The target is the replication restart protein PriB, a small bacterial DNA-binding protein, and the binder is an antibody Fv. The chemical problem is a mixed surface. One strand and the loop beside it, from Arg17 to Pro24, offer a run of exposed backbone and small or greasy side chains. Around them sit basic residues (Arg80, Lys81, Lys87) and a few acids (Glu27, Asp56). A binder must satisfy the polar backbone, cover the nonpolar patches and place its charges with the right sign.

All structures and outcomes here are computed, not measured: each effect rests on how a structure prediction model scores the interface. Whether any design really binds is unknown.

Residues are numbered sequentially along each chain. The starting design is the first reference, and a variant replaces it only where the text says so.

Target sequence: MNTLELSARVLECGAMRHTPAGLPALELLLVHESEVVEAGHPRRVELTISAVALGDLALLLADTPLGTEMQVQGFLAPARKDSVKVKLHLQQARRIAGSMGRDPLVG

Starting design, heavy and light chains: VH: EVQLQQSGAELVRPGALVKLSCKASGFTSTEYSIHWVKQRPEQGLELIGWILPSYGSTIYDPKFQDKASITADTSSNTAYLQLSSLTSEDTAVYYCARVNDEGYQYWGQGTTLTVSS VL: DIKMTQSPSSMSASLGESVTITCKASRDIDDYLSWYQQKPWKSPKTLIYYADELADGVPSRFSGSGSGQDYSLTISSLESDDTATYYCLQLYDSIQTFGSGTKLELK

## Variant 1: heavy Ser33 and light Glu53

What happens when heavy serine 33 to aspartate is combined with light glutamate 53 to glutamine? Heavy Ser33, in CDR-H1, hydrogen-bonds to the backbone of target Ala21 through both its own backbone and its side chain. Light Glu53, in CDR-L2, forms a salt bridge with target Lys81.

Result: The variant scores far below the reference, which stays. The model no longer settles on a reliable arrangement, so no new contacts can be read. A likely reason is charge: one substitution adds a negative group beside Ala21, the other removes one facing Lys81. The pair cannot be separated.

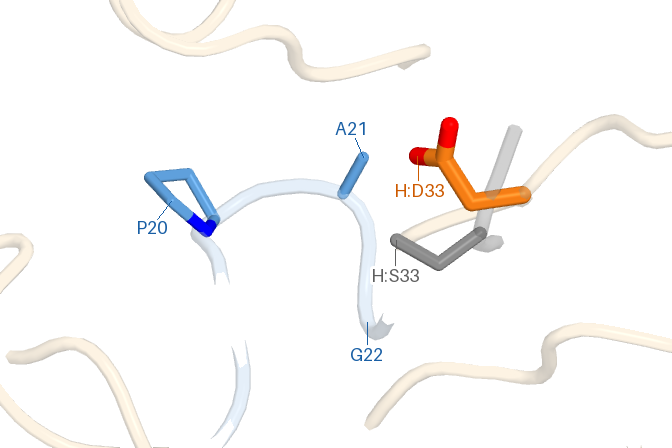
Heavy serine 33 to aspartate near target Pro20, Ala21 and Gly22, with the old side chain gray, the new one orange and the target blue. Dashes in these pictures mark polar contacts in a single prediction; the discussion ignores those that don't recur across predictions.

## Variant 2: light Asp31

Does light aspartate 31 to serine matter? This CDR-L1 residue only grazes target Arg80.

Result: The variant scores level with the reference, which is kept. Ser31 now hydrogen-bonds to Arg80. Perhaps this polar link makes up for the lost negative charge.

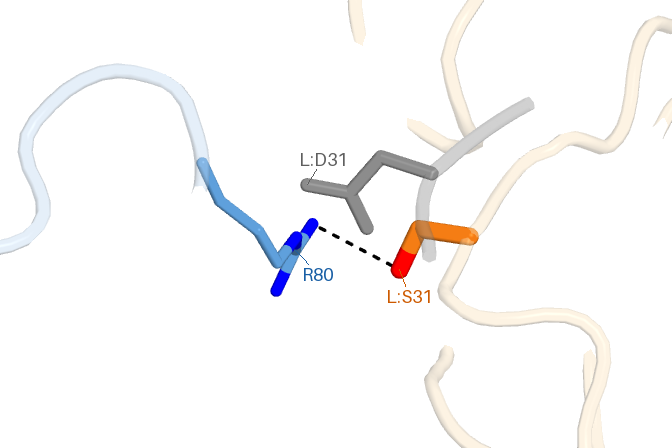
Light aspartate 31 to serine, beside target Arg80.

## Variant 3: heavy Trp50 and heavy Asp101

How does the interface take heavy tryptophan 50 to lysine together with heavy aspartate 101 to serine? Trp50, in CDR-H2, lies against target His18 and Gly22. Asp101, in CDR-H3, hydrogen-bonds to target Thr19 and to the backbone of Ala21.

Result: These substitutions are predicted to destabilize the complex severely, and the reference stands. No dependable pose remains to show new contacts. Losing the broad aromatic surface over His18 and Gly22 probably hurts, though the change at 101 may share the blame.

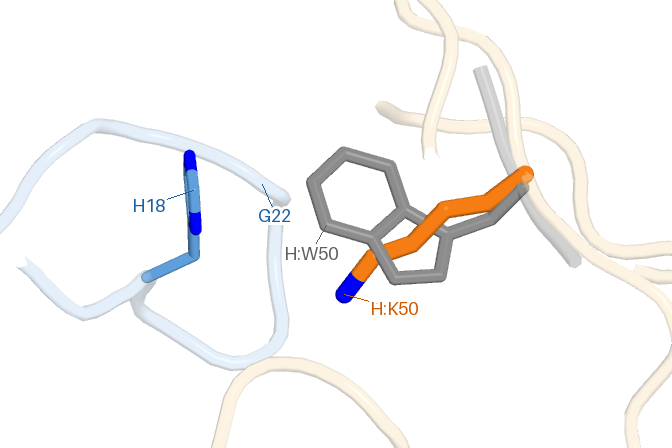
Heavy tryptophan 50 to lysine, laid onto the earlier design's pose, with target His18 and Gly22.

## Variant 4: light Ser94

Can light serine 94 to asparagine, a slightly larger polar residue, do the same job? Ser94, in CDR-L3, rests on target His18 and hydrogen-bonds to both its side chain and its backbone.

Result: It scores below the reference, a plain loss, and is not carried forward. Yet Asn94 keeps both hydrogen bonds and the packing on His18, and adds contact with Arg17. The listed contacts do not explain the drop.

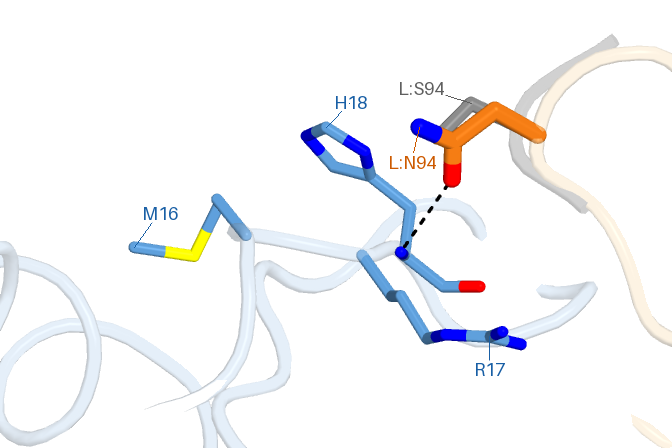
Light serine 94 to asparagine, with target Met16, Arg17 and His18.

## Variant 5: heavy Tyr55 and light Tyr32

What if two tyrosines go at once, heavy tyrosine 55 to arginine and light tyrosine 32 to isoleucine? Heavy Tyr55, in CDR-H2, packs on target Leu23, Pro24 and Gly55 and hydrogen-bonds to Asp56, side chain and backbone. Light Tyr32, in CDR-L1, packs on target Pro20.

Result: The variant scores above the reference and becomes the new one. Arg55 forms a salt bridge with Asp56, while Ile32 only lightly touches Arg17 and Pro20. Elsewhere, heavy Glu31 now packs on Leu23, heavy Val99 packs on Pro20, and the side chain of heavy Ser33 hydrogen-bonds to the backbone of Pro20. Pairing opposite charges at Asp56 may help, but the two substitutions came together.

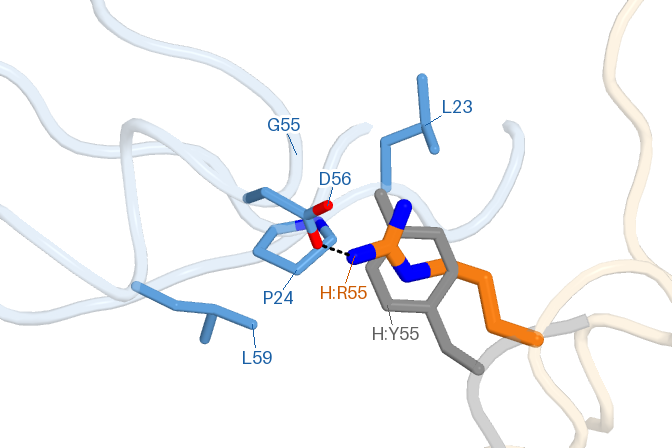
Heavy tyrosine 55 to arginine, with target Leu23, Pro24, Gly55, Asp56 and Leu59.

## Variant 6: light Leu91

Would a long, charged side chain suit the place of light leucine 91, tested as leucine 91 to arginine? Leu91, in CDR-L3, packs on target Pro20.

Result: This substitution is predicted to destabilize the complex by a large margin, so the reference is unchanged. The model finds no trustworthy pose. Replacing a greasy side chain with a charged one against nonpolar Pro20 is the likely fault.

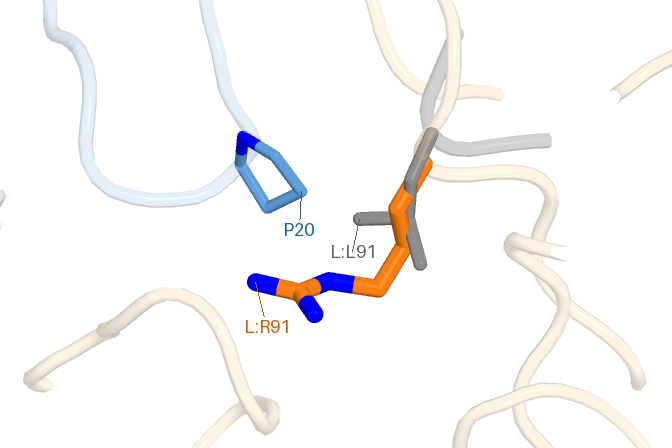
Light leucine 91 to arginine, with target Pro20.

## Variant 7: heavy Arg55 and heavy Asp101

Is anything lost by reversing heavy arginine 55 to tyrosine while also changing heavy aspartate 101 to glutamate? Arg55 holds its salt bridge with target Asp56, and Asp101 hydrogen-bonds to Thr19 and to the backbone of Ala21.

Result: The score is about even with the reference, which remains. Tyr55 recovers its packing on Leu23, Pro24 and Gly55 and its hydrogen bonds to Asp56. Glu101 keeps the bond to Thr19 and packs on Ala21. Light Asp28 gains a salt bridge with Arg80, but heavy Glu31 leaves Leu23, and heavy Ser33 loses its bonds to the backbone of Pro20 and, through its own backbone, to Ala21. These gains and losses may roughly cancel.

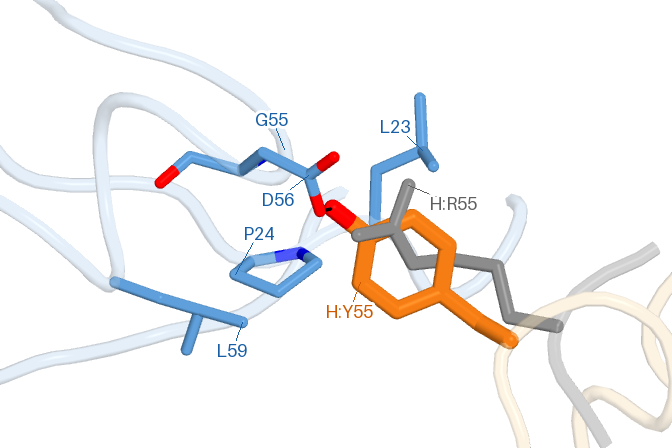
Heavy arginine 55 to tyrosine, with target Leu23, Pro24, Gly55, Asp56 and Leu59.

## Variant 8: light Ile32

Does a longer nonpolar side chain help at light 32, with isoleucine 32 to methionine? Ile32 makes only slight contact with target Arg17 and Pro20.

Result: No real change is predicted, and isoleucine stays in the reference. Met32 packs on Pro20, while heavy Ser33 packs on Ala21 but gives up its side-chain hydrogen bond to that residue's backbone. Both side chains are nonpolar, which may be why they score alike.

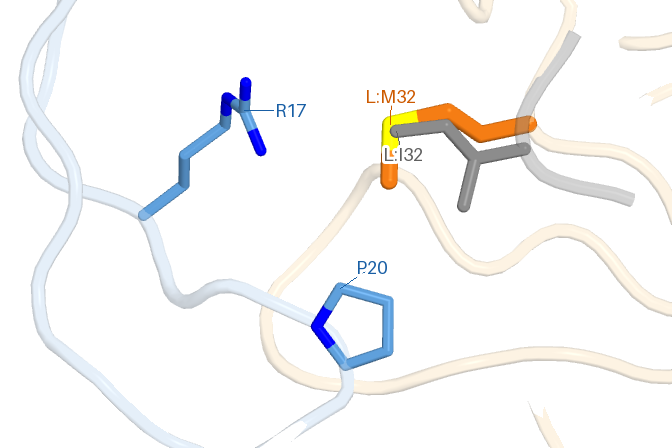
Light isoleucine 32 to methionine, with target Arg17 and Pro20.

## Variant 9: heavy Leu52 and heavy Asp101

What follows from heavy leucine 52 to asparagine with heavy aspartate 101 to glutamate? Leu52, in CDR-H2, packs on target Gly22 and Leu23. Asp101 still hydrogen-bonds to Thr19 and to the backbone of Ala21.

Result: The pair is predicted to stabilize the complex, and both substitutions enter the reference. Asn52 hydrogen-bonds to the backbone of Ala21, and Glu101 now packs on Pro20. Heavy Glu31 and Ser33 pack on Ala21, though Ser33 loses its side-chain bond to the backbone there. A polar side chain that can reach exposed backbone may be the advantage, but the gain cannot be assigned to either change alone.

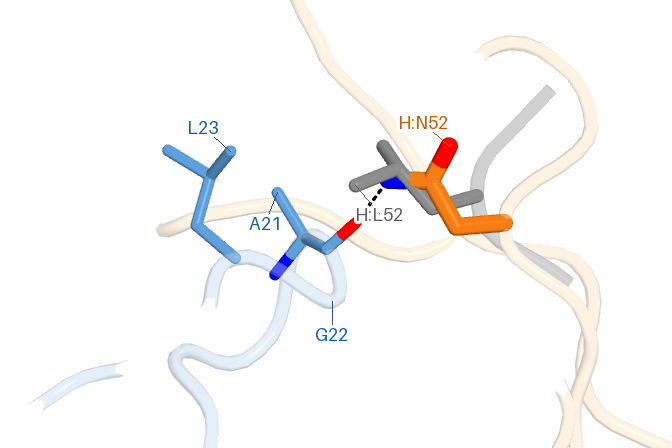
Heavy leucine 52 to asparagine, with target Ala21, Gly22 and Leu23.

## Variant 10: heavy Asn100

Can a large aromatic group fill more of the surface, as heavy asparagine 100 to tryptophan? Asn100, in CDR-H3, has only light contact with target Pro20 and Ala21.

Result: The variant scores far below the reference, which holds. Trp100 still touches only Ala21, and lightly. Heavy Glu31 loses its packing on Ala21, and light Glu53 its salt bridge with Lys81. The bulk of tryptophan probably disturbs its surroundings without earning contact.

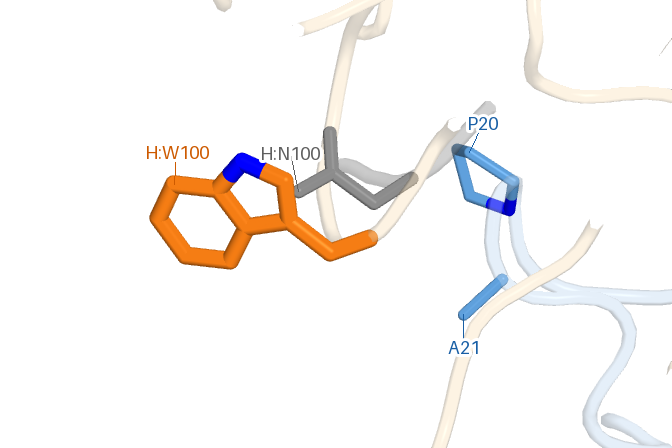
Heavy asparagine 100 to tryptophan, with target Pro20 and Ala21.

## Variant 11: heavy Arg55 and heavy Val99

How much rests on heavy arginine 55 to threonine combined with heavy valine 99 to lysine? Arg55 now packs on target Leu23 besides its salt bridge with Asp56. Val99, in CDR-H3, packs on Pro20.

Result: A large destabilization is predicted, and neither substitution is kept. The pose is too uncertain to give contacts. Threonine is too short and uncharged to replace arginine's salt bridge, and lysine puts charge where a nonpolar side chain met Pro20; either or both could be responsible.

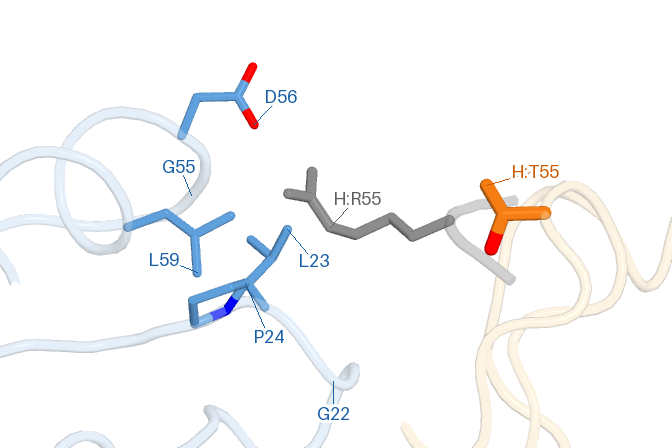
Heavy arginine 55 to threonine, laid onto the earlier design's pose, with target Gly22, Leu23, Pro24, Gly55, Asp56 and Leu59.

## Variant 12: light Asp52

Does one more carbon matter in light aspartate 52 to glutamate? Asp52, in CDR-L2, forms a salt bridge with target Arg80.

Result: The score hardly moves, and the reference keeps aspartate. Glu52 gives up the salt bridge and just brushes Lys81. The bridge to Arg80 seems to add little, perhaps because the negative charge remains near basic residues either way.

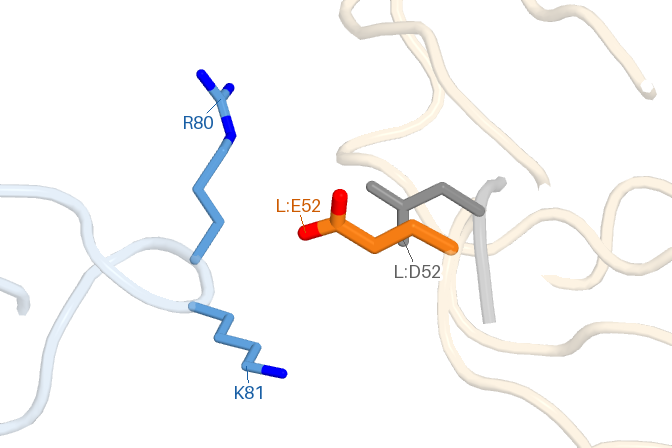
Light aspartate 52 to glutamate, with target Arg80 and Lys81.

## Variant 13: light Tyr50 and light Ala51

Are light tyrosine 50 to leucine and light alanine 51 to glycine felt at the interface? Both CDR-L2 residues barely meet target Arg80.

Result: The variant is predicted to match the reference, which is retained. Neither new residue keeps a steady contact, and nearby light Asp52 loses its salt bridge with Arg80. Side chains that contribute so little contact can probably be trimmed at little cost.

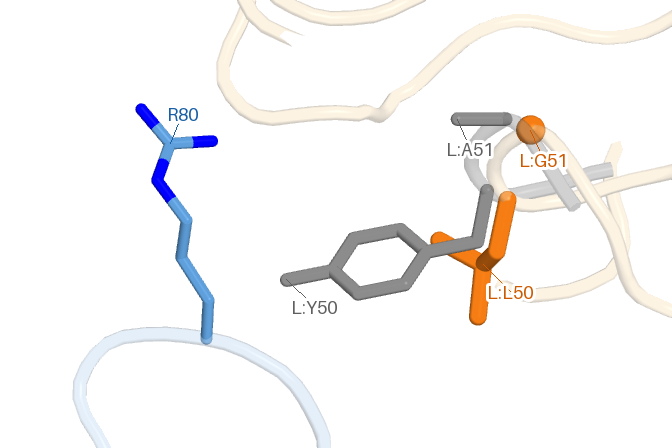
Light tyrosine 50 to leucine and alanine 51 to glycine, with target Arg80.

## Variant 14: light Leu91 and light Ser94

What does CDR-L3 make of light leucine 91 to tyrosine with light serine 94 to glycine? Leu91 packs on target Pro20; Ser94 packs on His18 and hydrogen-bonds to its side chain and backbone.

Result: The complex is predicted to be strongly destabilized, and the reference survives. Tyr91 still packs on Pro20, but Gly94 has no steady contact. Light Asp30 loses its salt bridge with Lys87, along with an unfavorable closeness to Glu27, and the backbone of light Tyr92 loses its hydrogen bond to Arg17. Glycine has no side chain to bond with His18, a likely cause, though the change at 91 is not excluded.

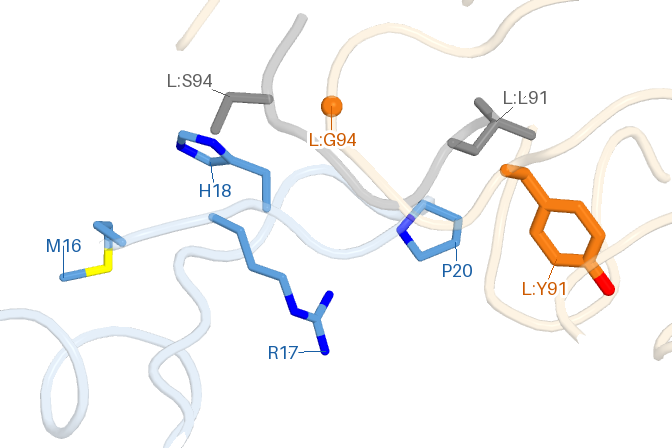
Light serine 94 to glycine and leucine 91 to tyrosine, with target Met16, Arg17, His18 and Pro20.

## Variant 15: light Gln96

Can a residue with no steady target contact be put to work, through light glutamine 96 to arginine? Gln96 sits in CDR-L3.

Result: The substitution scores above the reference and replaces it. Arg96 hydrogen-bonds to the backbone of His18, Thr19 and Pro20, and light Ile32 now packs on Pro20. Heavy Glu31 leaves Ala21, light Asp31 no longer packs on Arg80, and light Asp52 loses its salt bridge there. The long polar side chain probably gains more from the exposed backbone than these losses cost.

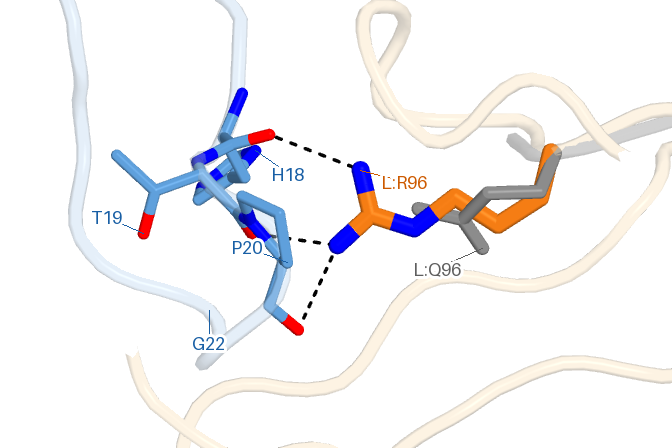
Light glutamine 96 to arginine, with target His18, Thr19, Pro20 and Gly22.

## The final design

Which design ends up best? It is variant 15, carrying heavy Arg55, Asn52 and Glu101 and light Ile32 and Arg96. It scores far above the starting design, with a confident predicted interface.

Final design, heavy and light chains: VH: EVQLQQSGAELVRPGALVKLSCKASGFTSTEYSIHWVKQRPEQGLELIGWINPSRGSTIYDPKFQDKASITADTSSNTAYLQLSSLTSEDTAVYYCARVNEEGYQYWGQGTTLTVSS VL: DIKMTQSPSSMSASLGESVTITCKASRDIDDILSWYQQKPWKSPKTLIYYADELADGVPSRFSGSGSGQDYSLTISSLESDDTATYYCLQLYDSIRTFGSGTKLELK

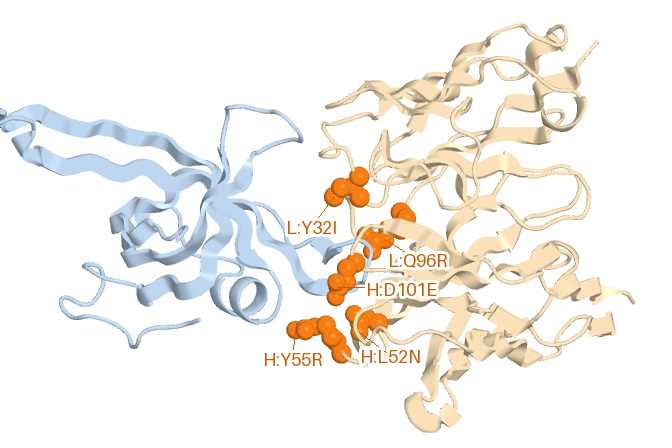
The whole final complex, with the target pale blue, the binder pale orange and the side chains that differ from the start shown as orange spheres.

## What this target wants from a binder

Which positions carry the interface? The predictions favor polar side chains that reach the target backbone from His18 to Ala21. Light Arg96 is the clearest case, since it was tested alone. Heavy Asn52 fits the pattern, but it arrived with Glu101. Light Ser94 is best left as serine: asparagine scores lower, and glycine fails alongside a change at 91.

Where is a nonpolar side chain needed? Pro20 favors leucine at light 91, where arginine alone is very costly. Isoleucine and methionine serve equally at light 32. Heavy Val99 and Trp50 also look worth keeping, although each was tested only with a second change.

Where does charge belong? Heavy 55 appears to accept arginine or tyrosine, both of which engage Asp56, while threonine fails in a paired test. Acids in the light chain suit Arg80, Lys81 and Lys87, but the contacts at Arg80 tolerate change.

What should be avoided? The predictions disfavor tryptophan at heavy 100 and, less certainly because it was paired, aspartate at heavy 33.